The target is NGG1p interacting factor NIF3, a bacterial protein. Its binding site is formed by two helices and the adjoining loops. All structures and outcomes described here come from computation, and none has been measured.

Target sequence: MYKLIFYVPIDACEIVKSAIFATGAGTLGNYSNCCWQVLGEAKFIPTGNANPYIGIANEPETVAEYRVEILCTELDIELAVAALLNTHPYEKPAFEVYHPEEKYFSLYTQAL

Starting design, a 78-residue minibinder: EERYRLRFRAKRAGSDDPNDKIEIELSIKPEEVDAYIERGELILANLAAAGGDSSDLRELFSAFLDAALEFKAELEAQ

Predicted structure:
Amino acid sequence: MYKLIFYVPIDACEIVKSAIFATGAGTLGNYSNCCWQVLGEAKFIPTGNANPYIGIANEPETVAEYRVEILCTELDIELAVAALLNTHPYEKPAFEVYHPEEKYFSLYTQAL
Amino acid sequence: EERYRLRFRAKRAGSDDPNDKIEIELSIKPEEVDAYIERGELILANLAAAGGDSSDLRELFSAFLDAALEFKAELEAQ
């Protein structure tokens, strides 16, 4: 099992999640479209040659974004990242993939 | 153990420029190719049934499916 973590502007959150869920990611036993998300602020300064989705070059920006977490199988994670990259409004979206301790996932999977 | 780099291109979702393509590379095990093909077929069927505008996602997963089928054909020719 893998954990996909990504950051997305509020306006794009549900569209990007929908694309990822279409791959089968976020299926947990009898539950589908499973995720965890938290609203926060992304802060950055686009530099002179940036072509930003939001903001003006060389000016500080604060953008409300969700940090979203979705559990994926090995099959899911590759397709989920493809959907994320295709649908995300940013050219280079911030995301991470973690591989949690497998022994605890085995117990969790059996309980479901 | 051996992983294959499966590469394909599709139009970026939401772009009005048909030449605005994104190149995607997946890392797959050859023994999993049938599972990836089955998943690609399921994704396309679900997108067709869901309604709404899914044309960009359908292009993405059609390109994936075509690449996976081509790789499977290469494996079978060995």

Initially, the binder's second strand lays Ile22, Ile24 and Leu26 along target Glu78, Ala82, Leu85 and Asn86, while its two helices cover target Ala19, Thr23, Leu75 and Leu79. Binder Arg3 and Lys29 form salt bridges with target Glu74, as binder Arg39 does with target Asp76. Each trial modifies the current lead, the best design up to that point, and is compared with it.

Trial 1, I22V+L60F+F64M, ranks lower than the starting design. The shorter binder Val22 only grazes target Leu85 and Asn86, against which isoleucine rested. Binder Phe60 adds target Ala82 and Ala83 to the existing Asn86 contact, and Met64 stays on target Leu79. Looser strand packing may contribute, but the three effects cannot be separated.

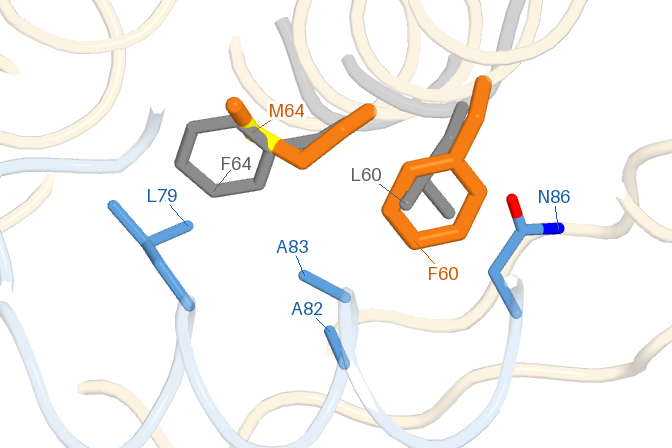
L60F and F64M beside target Leu79, Ala82, Ala83 and Asn86, with old side chains gray, new ones orange and target residues blue. Here and below, any dashes link polar atoms that lie close in one sampled model; a bond that most other predictions lack is treated as absent in the text.

In trial 2, F64Y, predicted affinity decreases sharply. Either ring, projecting from the binder's second helix, lies against target Leu79, but binder Tyr36 now loses its contact with that leucine. The added hydroxyl may be hard to accommodate in these nonpolar surroundings.

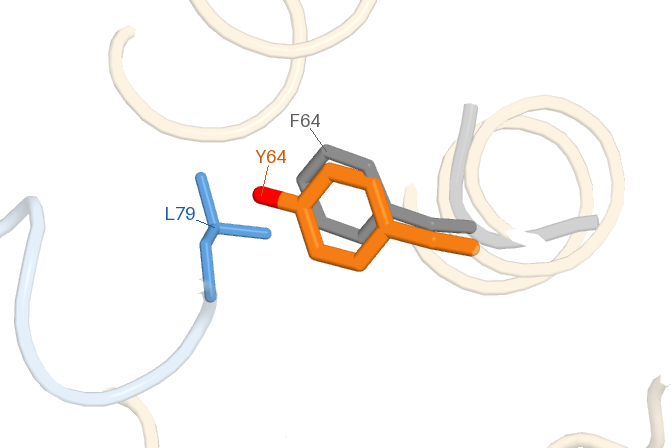
F64Y beside target Leu79.

Trial 3, R12L, improves predicted binding. The binder's loop arginine brushed target Leu85, Asn86 and Glu91, whereas leucine brushes only Leu85. Nearby, binder Ala13 moves its backbone hydrogen bond from target Asn86 to Leu85 and stops packing against Asn86. Binder Phe8 gains contact with target Leu79 and Ala82, while binder Ser27 loses its hydrogen bond to target Glu78. The benefit may come from this rearrangement more than from leucine's own contact. This variant becomes the current lead.

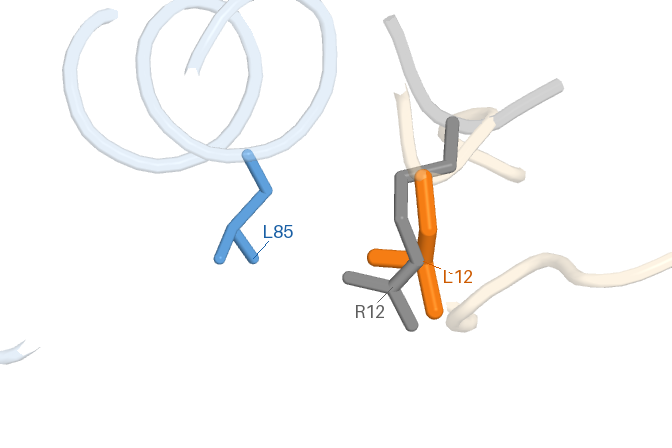
R12L beside target Leu85, with the old binder superimposed on the new pose.

For trial 4, G14S+R39K+D56E, the predicted effect is negative. Binder Ser14 lacks the backbone hydrogen bond that glycine made with target His88, and the bond from binder Ala13 to target Leu85 also disappears. Binder Lys39 preserves arginine's polar interactions while shifting from target Leu75 to Leu79, and binder residue 56 remains peripheral. The loop may need glycine's flexibility, although G14S is not tested alone.

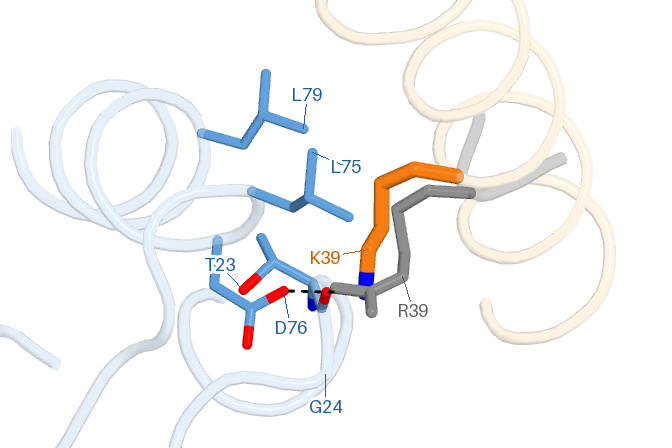
R39K among target Thr23, Leu75, Asp76 and Leu79.

Trial 5, L60F, ranks far lower than the current lead. Like leucine, phenylalanine on the binder's second helix meets target Ala82 and Asn86. However, binder Phe8 leaves target Leu79 and Ala82, and binder Ala13 loses its backbone bond to target Leu85. In this background, the larger ring appears to disturb the arrangement that accompanied R12L.

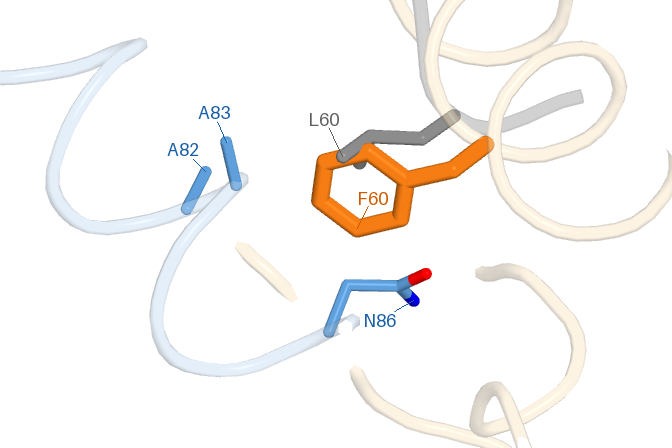
L60F beside target Ala82, Ala83 and Asn86.

With trial 6, L12R+E32M+L57M+L60F, predicted affinity increases. In the binder's first helix, Glu32 held a negative charge near target Glu74; methionine removes that charge and lies against target Glu74 and Leu75. The pose shifts, with binder Met57 keeping only target Ala19 and binder Phe60 covering target Ala82, Ala83 and Asn86. Binder Arg12 returns, as does the Ala13 backbone bond to target Asn86. Relief of repulsion is a plausible contributor, though not isolated, and the new pose may suit Phe60 better. All four substitutions are carried forward.

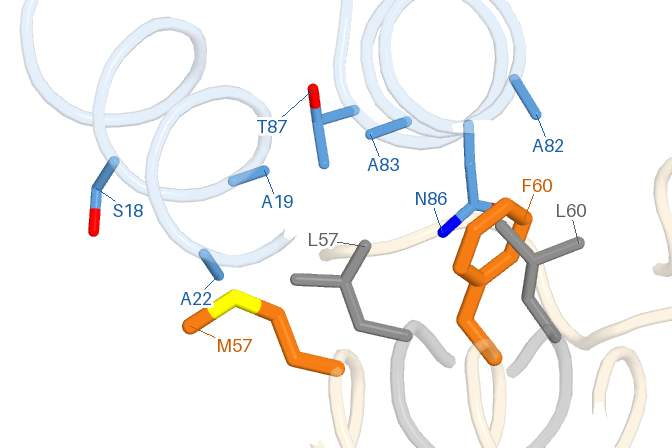
L57M and L60F with target Ala19, Ala82, Ala83, Asn86 and Thr87.

Trial 7, A35I+I43T+F60V, greatly reduces predicted binding. Binder Ile35 sits more firmly on target Leu75 than alanine did, but binder Tyr36 loses that contact. Binder Thr43 reaches target Ala22 as well as Thr23, while Val60 gives up target Ala82 and Ala83. Uncovering these alanines may outweigh the contacts gained.

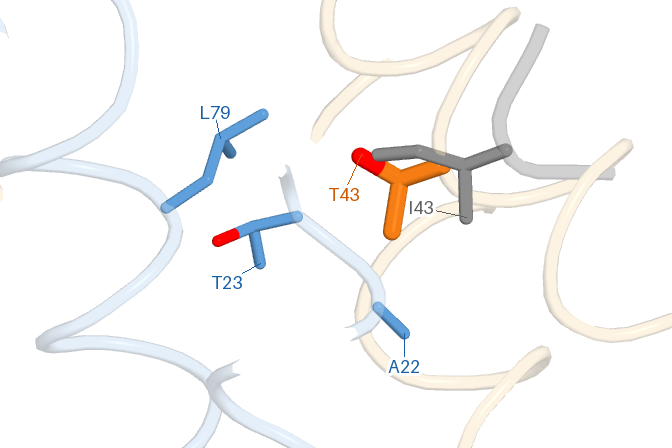
I43T beside target Ala22, Thr23 and Leu79.

Trial 8, R12E+S27T+Y36A+M57Y, ranks far lower. The variant cannot be placed reliably on the target, so its contacts are unknown. In the current lead, binder Ser27 bonds through its backbone to target Glu78, Tyr36 covers target Leu75, Met57 meets target Ala19, and Arg12 is peripheral. Removing one aromatic ring and inserting another elsewhere could upset the fit of both binder helices.

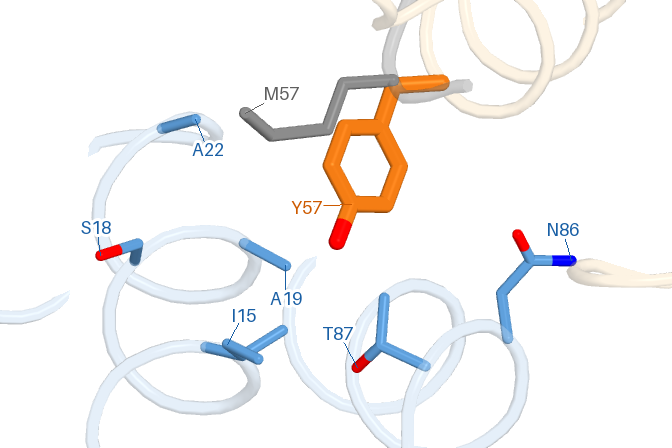
M57Y with target Ser18, Ala19, Ala22, Asn86 and Thr87.

The predicted effect of trial 9, A10L+R12L+K29E+A35G, is strongly negative. Again no dependable pose emerges. Binder Lys29 had paired with target Glu74, so reversing its charge would be expected to cause repulsion. The other three positions made only glancing contacts, but that does not exclude them as causes.

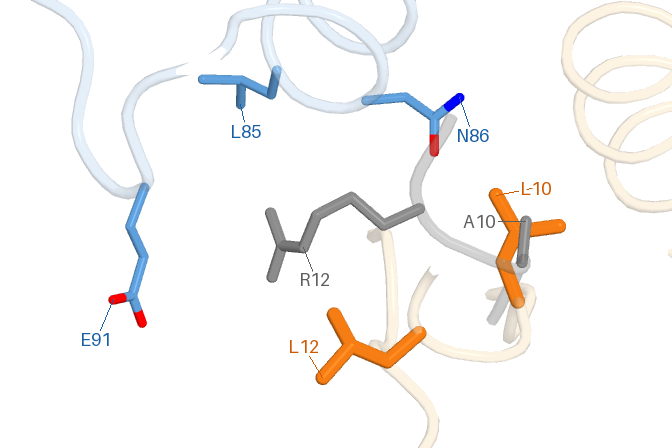
A10L and R12L with target Leu85, Asn86 and Glu91.

In trial 10, K11E+I24V+L26S, predicted affinity decreases steeply. Binder Glu11 makes a backbone hydrogen bond to target Asn86, and Val24 retains isoleucine's contact with target Ala82. Binder Ser26, however, scarcely reaches target Glu78, where leucine had packed. A small polar residue may leave this part of the strand poorly filled.

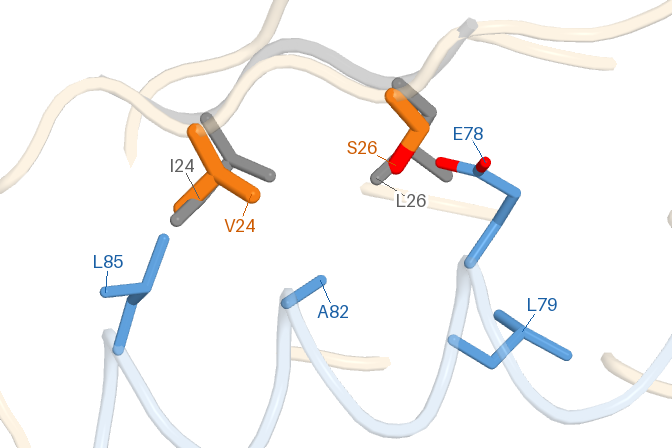
L26S and I24V along target Glu78, Leu79, Ala82 and Leu85.

Trial 11, A13L+I22H+M57G+F60Y, leaves predicted binding essentially unchanged. Binder Leu13 still engages target Asn86 and Thr87, but His22 and Gly57 make no lasting contact, and Tyr60 keeps only target Asn86. New interactions may compensate: binder Arg3 pairs with target Glu78, and binder Leu26 and Tyr36 reach target Ala82 and Leu79, respectively. The current lead is retained.

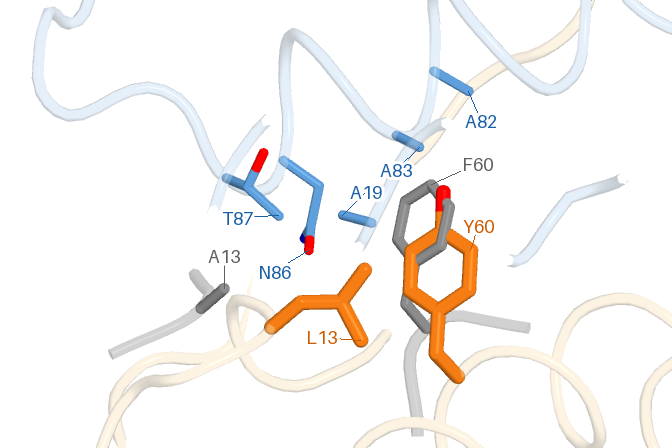
F60Y and A13L with target Ala82, Ala83, Asn86 and Thr87.

Trial 12, A10L, ranks far lower. Both residues, on the binder's first strand, only skim target Asn86, and no contact is lost, so the interface contacts do not explain the result. Leucine may be too bulky for this position within the binder.

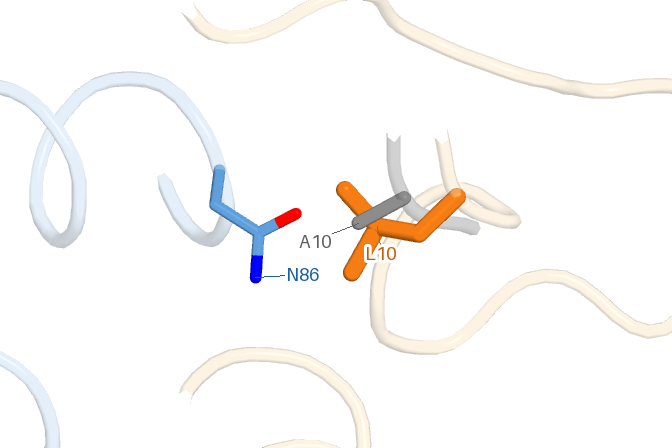
A10L beside target Asn86.

Trial 13, F64M, strongly reduces predicted binding. Binder Met64 still meets target Leu79, and binder Tyr36 joins it there. The contacts reveal no loss, although a flexible methionine might fill the space less well than a rigid ring in this background.

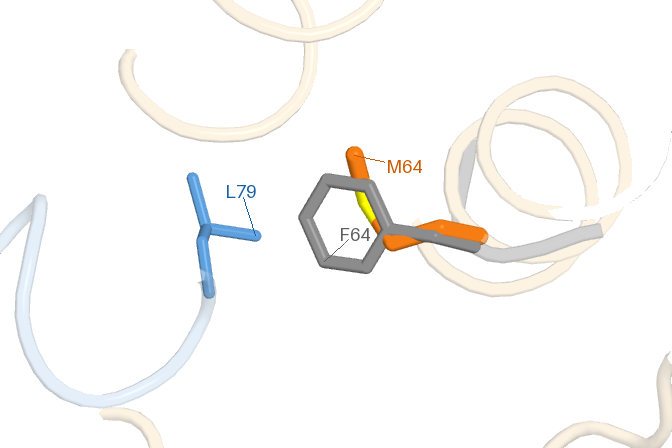
F64M beside target Leu79.

For trial 14, I22V+G52E+A63T, the predicted effect is positive. Binder Val22 rests against target Leu85 and Asn86, where isoleucine met only Asn86. Binder Tyr36 gains target Glu78 and Leu79, and binder Arg39 also reaches Leu79. Binder positions 52 and 63 have no persistent target contact before or after, so any contribution is probably indirect. Valine packed more loosely in trial 1, which suggests that its fit depends on context. The three substitutions enter the current lead together.

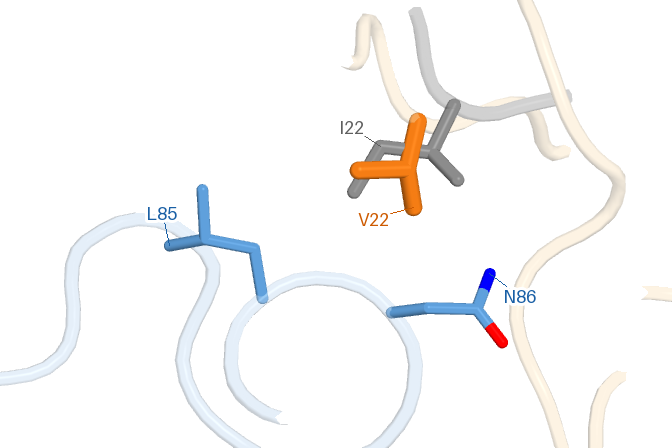
I22V beside target Leu85 and Asn86.

With trial 15, A10D, predicted affinity decreases greatly. Binder residue 10 stays at the fringe of target Asn86, while binder Arg39 loses target Leu79 and binder Glu1 approaches the like-charged target Glu74. Since leucine and aspartate both fare badly here, a need for a small side chain is a better inference than charge alone.

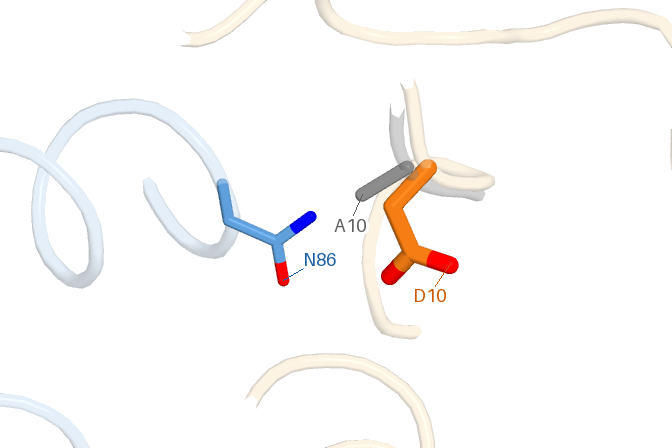
A10D beside target Asn86.

Trial 16, K29R+R39N+F60P+F61S, ranks far lower, and its pose is too uncertain to interpret. Asparagine is probably too short to reproduce the bonds from binder Arg39 to target Asp76 and the Thr23 backbone. The binder also loses the rings that covered target Ala82, Ala83, Asn86 and Thr23, and proline may distort its second helix. K29R at least conserves the charge facing target Glu74.

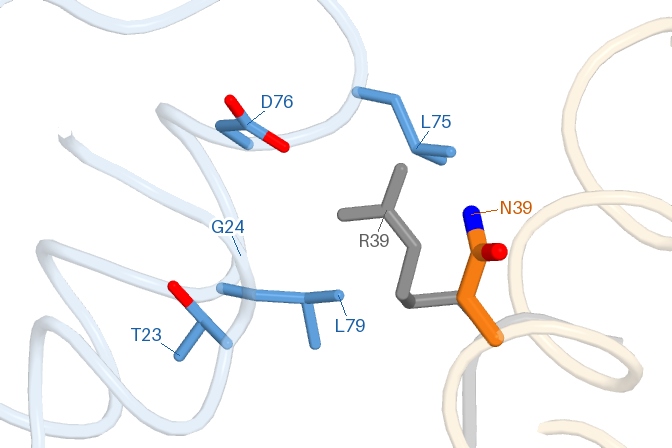
R39N with target Thr23, Leu75, Asp76 and Leu79, the variant superimposed on the earlier design's pose.

In trial 17, L26M+F64M+D66N, predicted binding is about the same. Binder Met26 keeps target Glu78 and Leu79, Met64 keeps target Leu79, and residue 66 stays out of contact. Binder Ile24 and Lys29 add packing against target Leu85 and Glu74, respectively. The penalty of F64M in trial 13 thus appears to depend on the surrounding sequence. These substitutions are not adopted.

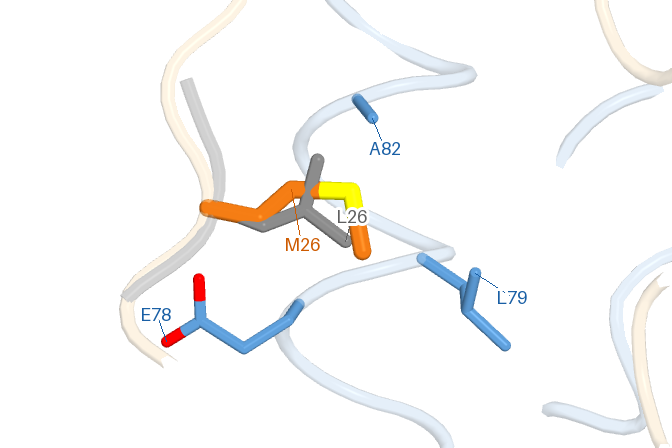
L26M beside target Glu78, Leu79 and Ala82.

Trial 18, R12L+V22F+F64H, has a large negative predicted effect. Binder Leu12 loses arginine's light contacts, and Phe22 holds target Leu85 but not Asn86. The backbone bond from binder Ala13 to target Asn86 disappears, as does the contact of binder Leu26 with target Leu79. Binder His64 still meets that leucine, but its polarity may be unfavorable there, as suggested for tyrosine.

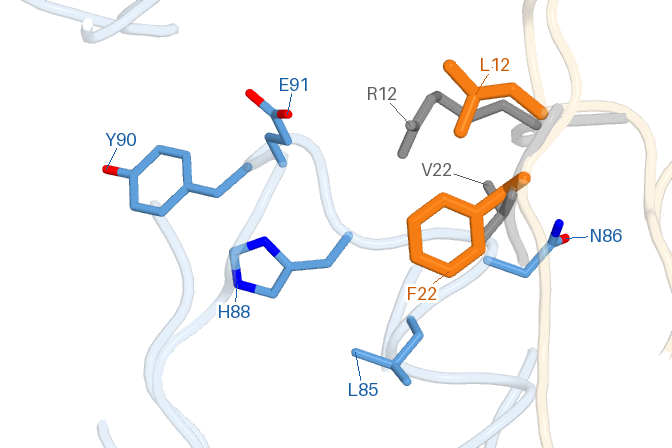
V22F and R12L with target Leu85, Asn86, His88, Tyr90 and Glu91.

The best design overall is that of trial 14, which differs from the start by I22V+E32M+G52E+L57M+L60F+A63T. It ranks far higher than the starting design, and its interface is predicted with confidence.

Final sequence: EERYRLRFRAKRAGSDDPNDKVEIELSIKPEMVDAYIERGELILANLAAAGEDSSDMREFFSTFLDAALEFKAELEAQ

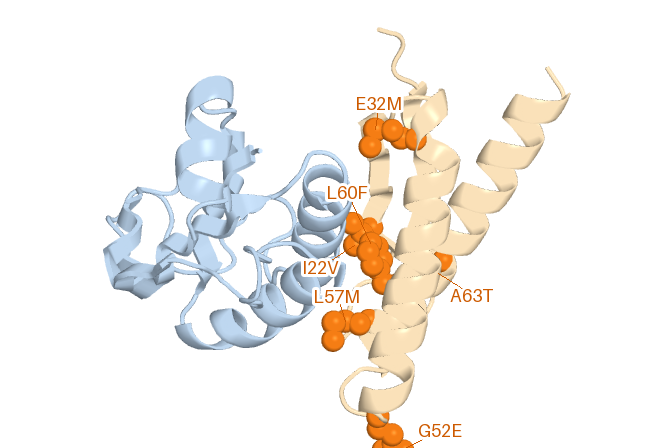
The final complex, with the target pale blue, the binder pale orange and side chains that differ from the start shown as orange spheres.

The predictions favor a binder that surrounds target Leu75 and Leu79 with nonpolar surface, here from Leu26, Met32, Ala35, Tyr36 and Phe64. Binder Ile24 and Phe60 cover target Ala82, with Phe60 extending to Ala83, while binder Ile43 and Phe61 meet target Thr23 and Val22 meets target Leu85 and Asn86. The favored designs answer the target's acidic edge with positive charge, placing Arg3 and Lys29 at target Glu74 and Arg39 at target Asp76, with an uncharged residue at binder position 32. Backbone hydrogen bonds run from binder Lys11 and Ala13 to target Asn86, and from binder Ser27 to target Glu78.

The clearest things to avoid in the binder, by these predictions, are a larger side chain in place of Ala10 and a polar ring in place of Phe64. Combined substitutions also argue, less directly, against shortening binder residues 26, 36, 39 or 60, or reversing the charge at 29. Binder Phe60, Val22 and Met64 fare differently in different backgrounds, so hydrophobic side chains at these positions are best chosen together with the surrounding sequence.